# A nanobody against the serine face of acyl carrier protein

The landmark of this site is the serine of the Asp-Ser-Leu motif, where bacterial acyl carrier protein normally carries its phosphopantetheine arm. That protein is our target, and the binder is a nanobody. All structures and binding effects here are predicted by a model, and experiments might show otherwise.

Target sequence: MTELRETVRQFILANFLQGEDPSNLTDDTELKESGILDSLSTLKLVSFLEETFKVEFEANDLDAGNLASLASIEKLVRSKQK

Starting nanobody: QVQLVESGGGLVQPGGSLRLSCAASGITLSGYIAGWYRQAPGKQRELVARSLNSRITDYADSVKGRFTISRDNDKSTVYLQMNSLKPEDTAVYYCNIIPIFGPGSGGGESWGQGTQVTVSS

Co-folded model of the target and the binder:
């Protein structure tokens, strides 16, 4: 797991999954289907990603496929860092 | 103490326009997700528009293209520009803010008392 993914994983655990078994969040966890990300938690995640990785997103960057998993989020963030 | 005061509601004919304002005191608006909700008699409260910032906004399908949420962080004010109003838009409109990173990381939303919008000929 990359440093970027681990940073995102720790944010999700601390902010959306407090008190849950950390092993429930893996690289392949379906974040929207599991209920971890809804419309509000998505906005909070986006704010964290912008501040932490110094990137800016547009509304269409936040399509469900781009936020489906930790791996998808890393790919999205790296695409904005180029 | 956070306080939200909505204004700008009223009676308007179909096709008309209104601009709602929500003055927020006690906070710096840039640290918050801001939104407008509405509730018609006998219906559940529903999201109308929500703003993280000037680039990322979310609208109910029923208002897309007609309503625009905006904010002025210097004045701590959230706006809802409502154009092409329809009788179905009749409701009490509520302003809402949610801390992006609030105490306990999951709570702290605040609501205004609401402003009535009535669209009728």
């Amino acid at each position: 797991m990359t440093e970027l993914r681990e940073t995102v994983r720790q944010f999700i655990l601390a902010n959306f999954l407090q008190g849950e078994d950390p092993s429930n969040l893996t690289d392949d966890t379906e974040l929207k289907e599991s209920g971890i990300l809804d419309s509000l938690s998505t906005l909070k995640l986006v704010s964290f990603l912008e501040e932490t990785f110094k990137v800016e997103f547009e509304a269409n960057d936040l399509d469900a496929g781009n936020l489906a998993s930790l791996a998808s989020i890393e790919k999205l963030v790296r695409s904005k860092q180029k | 103490q956070v306080q939200l005061v909505e204004s700008g509601g009223g009676l308007v004919q179909p096709g008309g326009s209104l601009r709602l304002s929500c003055a927020a005191s006690g906070i710096t608006l840039s640290g918050y997700i801001a939104g407008w909700y509405r509730q018609a008699p006998g219906k559940q409260r529903e999201l109308v528009a929500r703003s993280l910032n000037s680039r990322i906004t979310d609208y109910a399908d029923s208002v897309k293209g007609r309503f625009t949420i905006s904010r002025d962080n210097d004045k701590s004010t959230v706006y809802l520009q409502m154009n092409s109003l329809k009788p179905e838009d009749t409701a009490v409109y509520y302003c809402n803010i949610i801390p992006i990173f609030g105490p306990g990381s999951g709570g702290g939303e605040s609501w205004g008392q609401g402003t009535q919008v009535t669209v009728s000929s």

Numbering runs sequentially along each chain, not by an antibody scheme. The target's serine, Ser39, begins a helix that presents Leu40, Leu43, Lys44, Val46, Ser47 and Glu50. The nanobody's CDR2 lies along this helix and reaches the loop beyond it, CDR1 contributes Ile33, and CDR3 touches both the helix and the target's Phe11. The starting design serves as the current lead until a variant outranks it.

## CDR3 and the CDR2 hydrophobic patch

The first variant is Gly104Phe in CDR3, where the glycine only grazes the target's Gln18. Computed binding is essentially unchanged, and the mutation is not kept. The ring merely brushes the target's Asn15 and Gln18, apparently finding nowhere to bury itself.

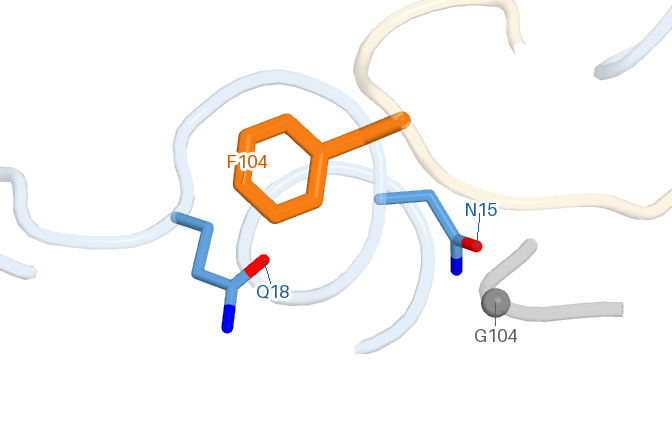
Gly104Phe near target Asn15 and Gln18, with the old binder laid onto the new pose, the old residue gray, the new one orange and the target's residues blue. The close-ups each come from a single predicted structure, whose polar contacts are dashed; the text follows the consensus of the predictions, so the two can differ.

Leu52Thr/Ile56Tyr alters CDR2, where Leu52 rests on the target's Val46 and Ser47, and Ile56 on its Phe57 and Leu62. The predicted loss is large, and the pair is dropped. No reliable pose emerges. A small polar threonine may cover the helix poorly, or tyrosine may crowd its site, but the two effects cannot be separated.

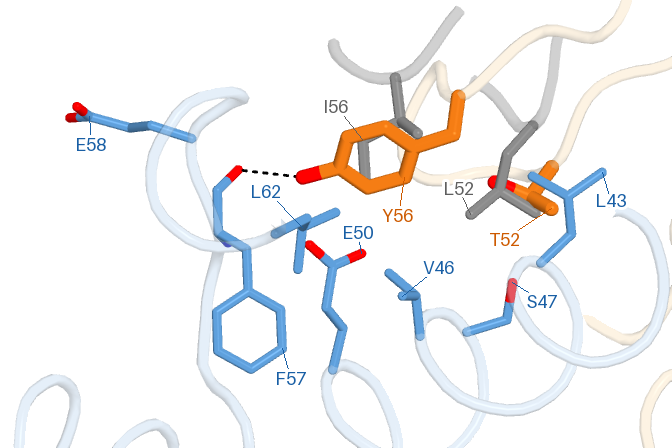
Leu52Thr/Ile56Tyr with target Val46, Ser47, Phe57 and Leu62.

Phe101Val shrinks a CDR3 side chain that lies against the target's Phe11, Ser47 and Phe48. Predicted affinity rises, and this becomes the current lead. Valine makes no persistent contact with the target, so the contacts do not explain the gain. Perhaps the loop settles more easily without a ring to accommodate.

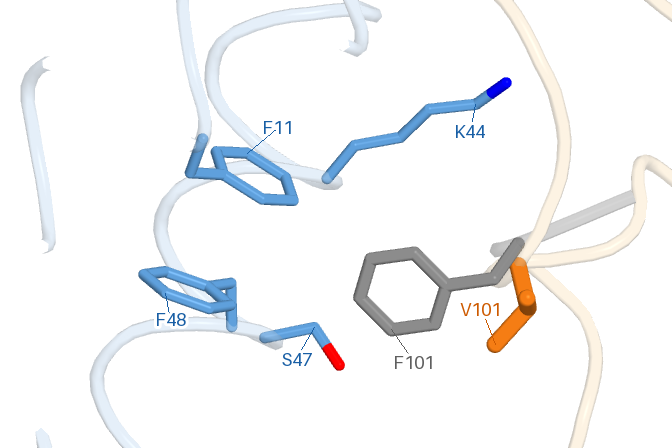
Phe101Val with target Phe11, Lys44, Ser47 and Phe48.

Ser105Tyr enlarges a CDR3 residue that just reaches the target's Asp38 and Leu40. The variant ranks level with the current lead and is set aside. Tyrosine packs against the target's Phe16, Asp38 and Ser41 and hydrogen bonds to the backbone of its Ile36. The cost of stripping water from these polar groups may offset the added contact.

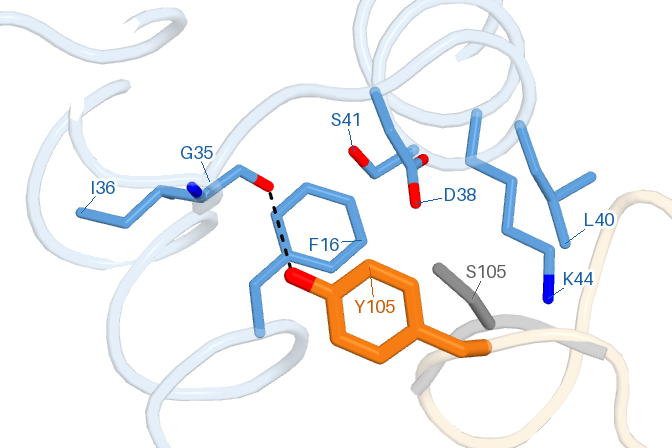
Ser105Tyr with target Phe16, Ile36, Asp38 and Ser41.

Gly102Thr/Pro103Tyr replaces CDR3 neighbours that both skim the target's Asn15 and Lys44, with the proline also near its Gln18. Computed binding goes down sharply, and neither mutation is kept. The nanobody can no longer be placed with confidence. Glycine and proline often define a turn, so their role here may be to shape the loop.

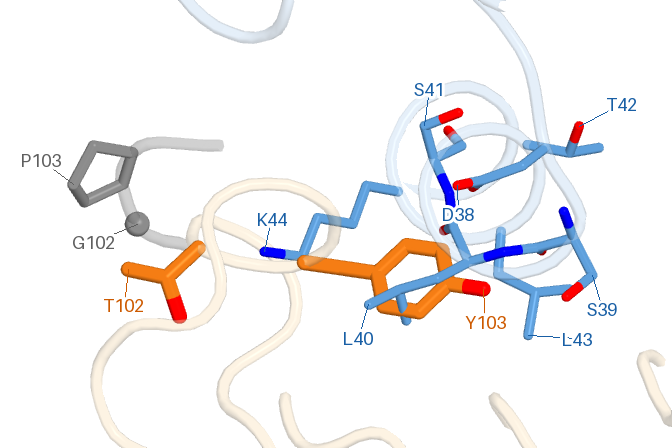
Gly102Thr/Pro103Tyr, laid onto the earlier design's pose, beside target residues Asp38 through Lys44.

## The flanks of CDR2 and CDR3

Asp58Val removes a CDR2 carboxylate in marginal contact with the target's Ser39. The variant outperforms the current lead in silico and replaces it, carrying Val101 along. Val58 has no stable partner at this stage. Since the target is acidic overall, shedding a negative charge plausibly helps.

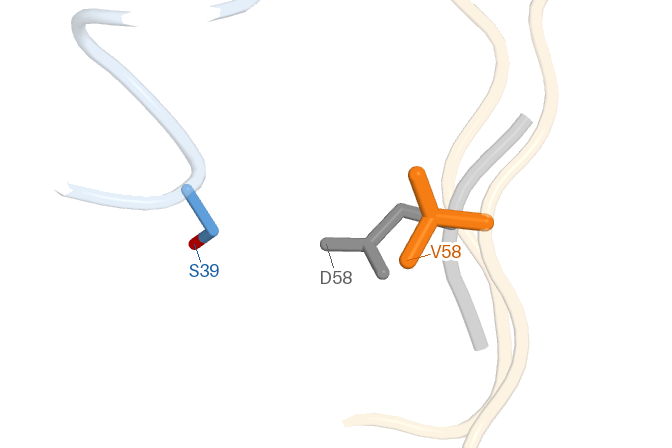
Asp58Val beside target Ser39.

Asn53Gln/Thr57Val changes two peripheral CDR2 residues, which lightly touch the target's Glu50 and Ala59, respectively. It ranks far worse and is discarded. There is no trustworthy pose, and such faint original contacts explain little. One or both polar side chains may help hold CDR2 in shape.

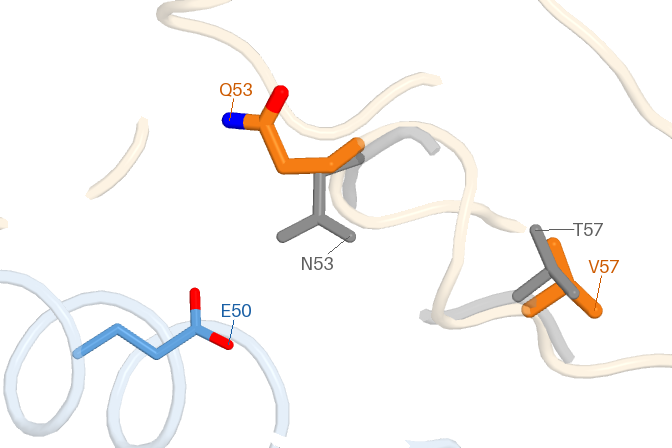
Asn53Gln/Thr57Val with target Glu50.

Ser105Leu returns to the CDR3 serine, which has no lasting target contact in the current lead. Predicted affinity holds steady, and the lead is unchanged. Leucine lies against the target's Phe16 and Ser41, and its backbone hydrogen bonds to the target's Lys44. Meanwhile, the lead's backbone hydrogen bond between binder Gly104 and target Asn15 disappears, suggesting an even trade.

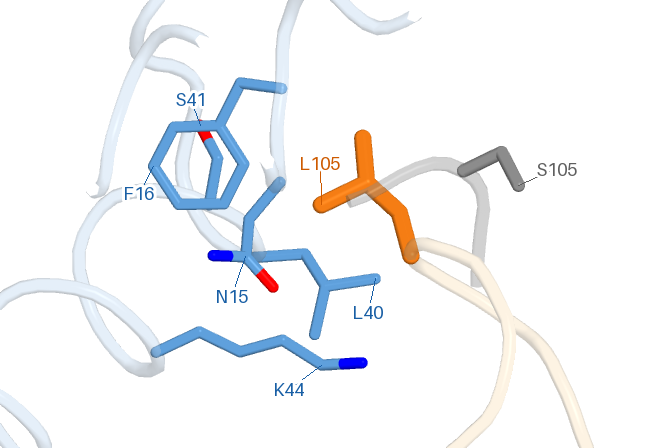
Ser105Leu with target Asn15, Phe16, Ser41 and Lys44.

## Around the target's Glu50 and Lys44

Arg55Tyr replaces a well-connected CDR2 residue. The arginine forms a salt bridge with the target's Glu50, lies along its Glu56 and Glu58, and hydrogen bonds to its Phe57 backbone. The result is a large predicted loss, so arginine stays. No convincing pose is found, probably because a neutral, rigid ring cannot stand in for a long cation among these carboxylates.

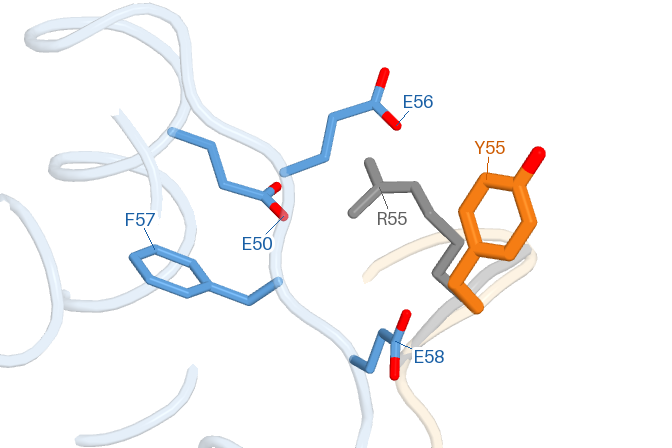
Arg55Tyr with target Glu50, Glu56, Phe57 and Glu58.

Gly104Asp puts a charge on the CDR3 residue whose backbone pairs with that of the target's Asn15. Computed binding hardly moves, and glycine is retained. Aspartate makes no consistent target contact, which suggests that the backbone bond is dispensable.

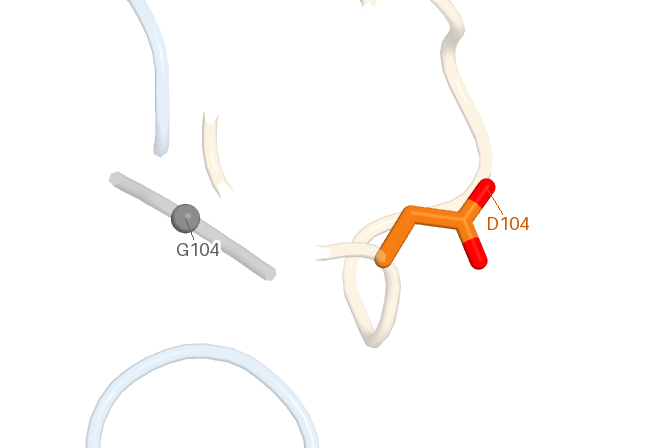
Gly104Asp, with the old binder laid onto the new pose and no target residue close enough to draw.

In Pro99Tyr/Ile100Thr, both original CDR3 residues graze the target's Lys44, and the isoleucine also its Ser47. The variant underperforms in silico and is not kept. Thr100 now sits against that serine, while Tyr99 still scarcely reaches the lysine. The contacts offer no clear cause, though losing proline's rigidity or isoleucine's hydrophobic bulk could matter.

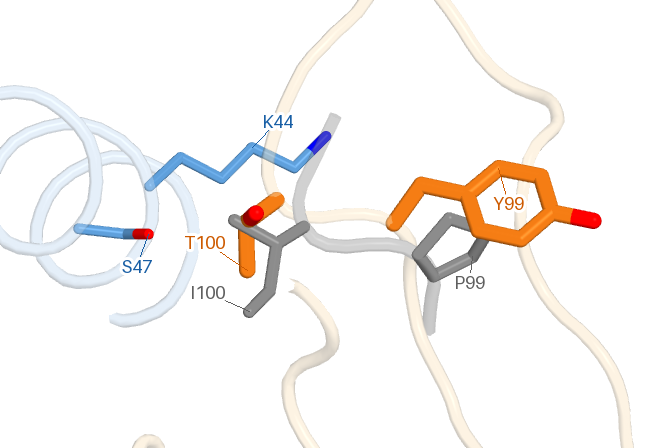
Pro99Tyr/Ile100Thr with target Lys44 and Ser47.

Arg55Lys/Ile56Trp changes both the arginine bridging to the target's Glu50 and the isoleucine resting on its Phe57 and Leu62. Predicted affinity falls steeply, and the current lead stands. Lysine preserves the salt bridge and the backbone hydrogen bond but loses the packing along the target's Glu56 and Glu58. Tryptophan spreads over the target's Val46, Phe57, Glu58, Ala59 and Leu62, while binder Leu52 loses its hold on Val46. The indole may displace that leucine, lysine may be an incomplete substitute for arginine, or both.

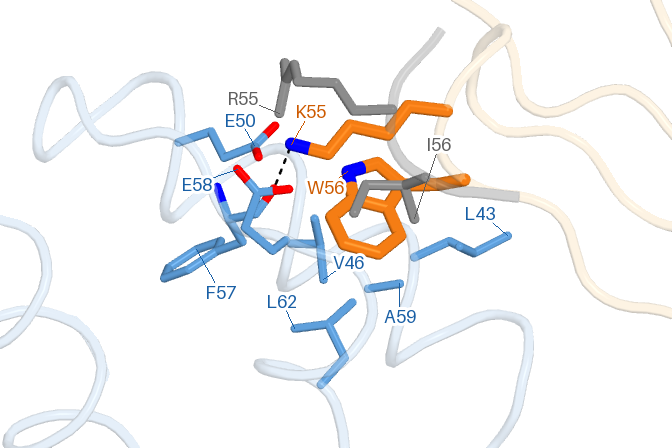
Arg55Lys/Ile56Trp with target Val46, Glu50, Phe57, Glu58 and Leu62.

Asn53Gly/Pro99Ile alters a residue in each of CDR2 and CDR3, in glancing contact with the target's Glu50 and Lys44, respectively. It ranks worse and is dropped. Neither new residue engages the target steadily, and the pose shifts. Binder Ile33 and Ile98 gain contact with target Lys44, and binder Ile100 with target Phe11. However, binder Ile56 leaves target Phe57, and binder Gly104 loses its bond to target Asn15. Either mutation could loosen a loop enough to unseat CDR2.

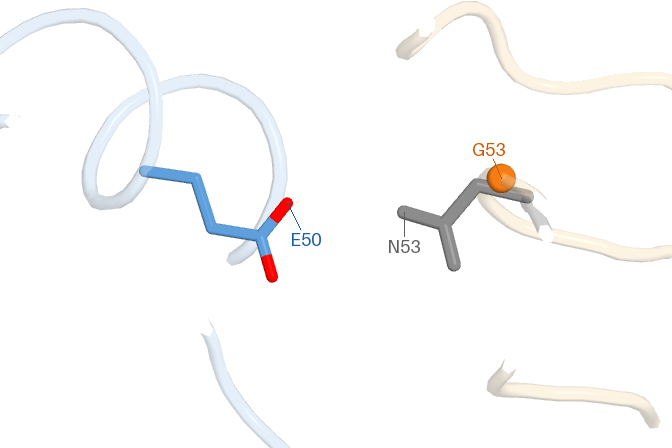
Asn53Gly beside target Glu50.

## The helix face from Ser39 to Ser47

Leu52Tyr/Gly104His replaces the leucine covering the target's Val46 and Ser47 and the glycine bonded to its Asn15 backbone. Computed binding goes down a long way, and the pair is rejected. The pose is too uncertain to read. Position 104 accepts phenylalanine and aspartate, so an oversized Tyr52 is the likelier cause, although it is not tested alone.

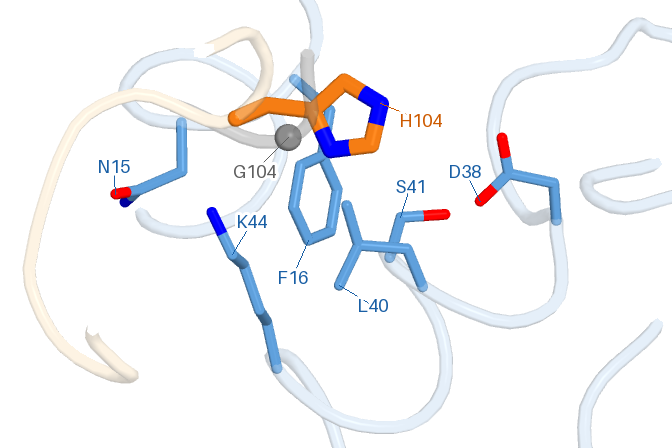
Gly104His with target Asn15, Phe16, Leu40 and Lys44.

Arg50Asp/Pro99Gly reverses the charge of a CDR2 arginine that hydrogen bonds to the target's Ser39 and leans on its Leu43, and removes the proline near its Lys44. This brings a predicted loss, and the lead stays. Binder Asp50 still touches Leu43, now joined by Val58, but Gly99 has no steady partner and Gly104 loses its bond to target Asn15. A carboxylate beside a leucine may be costly to desolvate, and glycine may slacken CDR3.

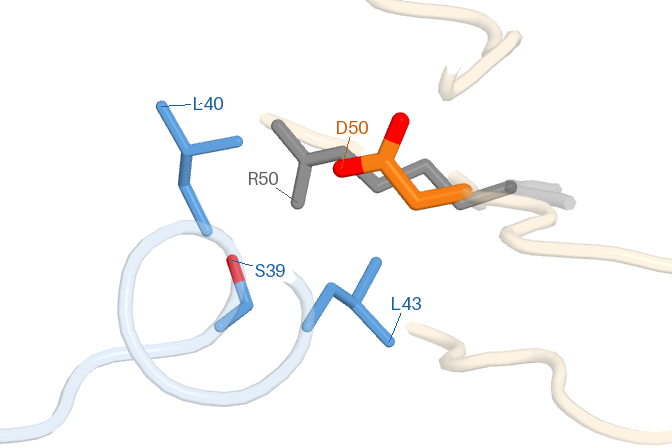
Arg50Asp with target Ser39, Leu40 and Leu43.

Arg50Met/Ser105Leu changes the same arginine over the target's Ser39 and Leu43, together with the unengaged CDR3 serine. Computed binding goes up, and both mutations enter the current lead. Met50 gives up the hydrogen bond and packs across the target's Ser39, Leu40 and Leu43, and binder Val58 also reaches Leu43. Leu105 again meets the target's Phe16 and Ser41 and bonds through its backbone to Lys44, while the Gly104 bond to target Asn15 is lost. Ser105Leu alone is neutral on this background, so the gain points to methionine, by itself or together with the leucine. Its flexible, nonpolar chain probably suits the target's leucines better than either charge does.

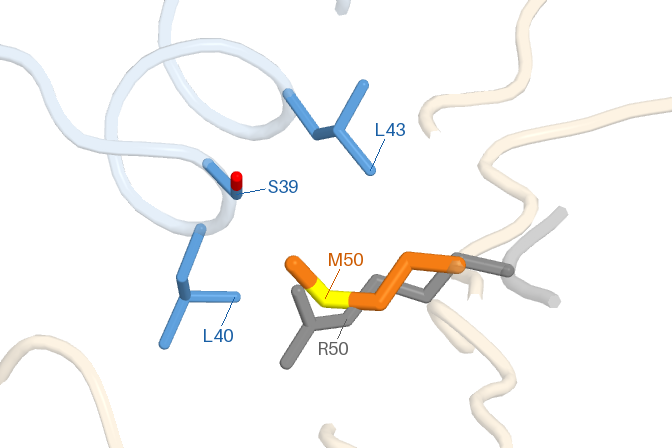
Arg50Met with target Ser39, Leu40 and Leu43.

Ile98Val/Gly106Arg changes two CDR3 residues around the target's Leu40, which the isoleucine packs against and the glycine hardly reaches. There is a predicted gain, and the variant becomes the current lead. Binder Val98, Arg106 and Leu105 now all contact Leu40. The target's Lys44 gains packing from binder Ile33 and a hydrogen bond from the Pro99 backbone. CDR3 seems to close more snugly around the helix, though neither mutation can be credited separately.

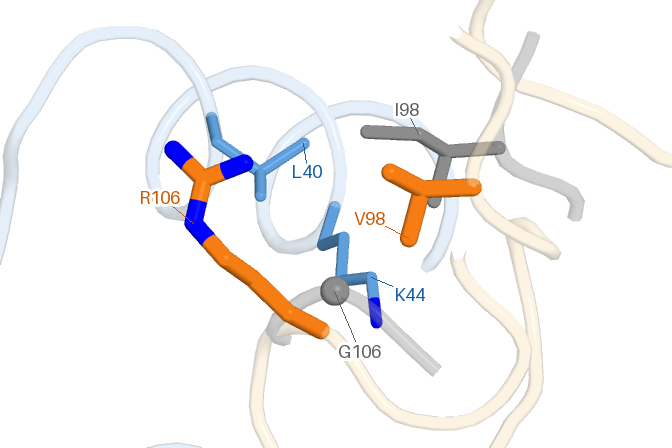
Ile98Val/Gly106Arg with target Leu40 and Lys44.

## The whole interface

The best design overall is Arg50Met/Asp58Val/Ile98Val/Phe101Val/Ser105Leu/Gly106Arg. It ranks far better than the start, and its interface is predicted with confidence.

Final nanobody: QVQLVESGGGLVQPGGSLRLSCAASGITLSGYIAGWYRQAPGKQRELVAMSLNSRITVYADSVKGRFTISRDNDKSTVYLQMNSLKPEDTAVYYCNIVPIVGPGLRGGESWGQGTQVTVSS

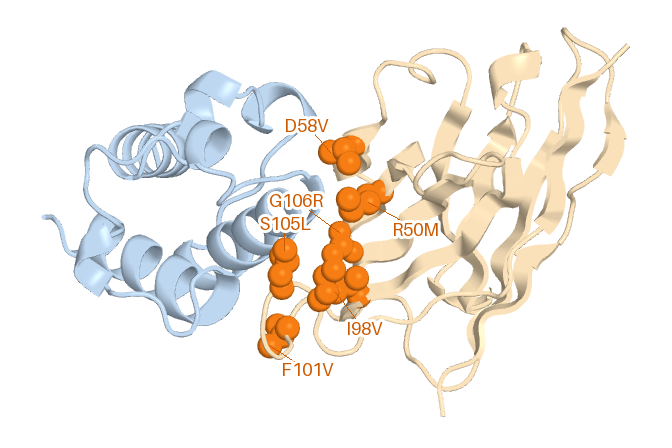
The final complex, with the target pale blue, the binder pale orange and the side chains that differ from the start as orange spheres.

The predictions favor a largely nonpolar cover over the target's Leu40 and Leu43. The binder supplies it with Ile33, Met50, Leu52, Val58, Val98 and Leu105, while Arg106 adds packing with no salt bridge seen. The target's Lys44 is met by backbone hydrogen bonds from binder residues 99, 104 and 105. At the acidic end of the site, the favored arrangement is arginine at binder position 55, bridging to target Glu50, with a medium-sized aliphatic residue at 56 against target Phe57 and Leu62.

The predictions argue against tyrosine at binder position 55, and prefer valine to aspartate at 58 and to phenylalanine at 101. On the less direct evidence of paired mutations, they also discourage aromatics at 52 and 56, a charge at 50, and changes to the likely loop-shaping residues Asn53, Thr57, Pro99, Gly102 and Pro103. No variant that adds an aromatic ring improves computed binding, even when it touches more of the target. In these models, the surface favors well-fitted aliphatic side chains on loops that keep their shape.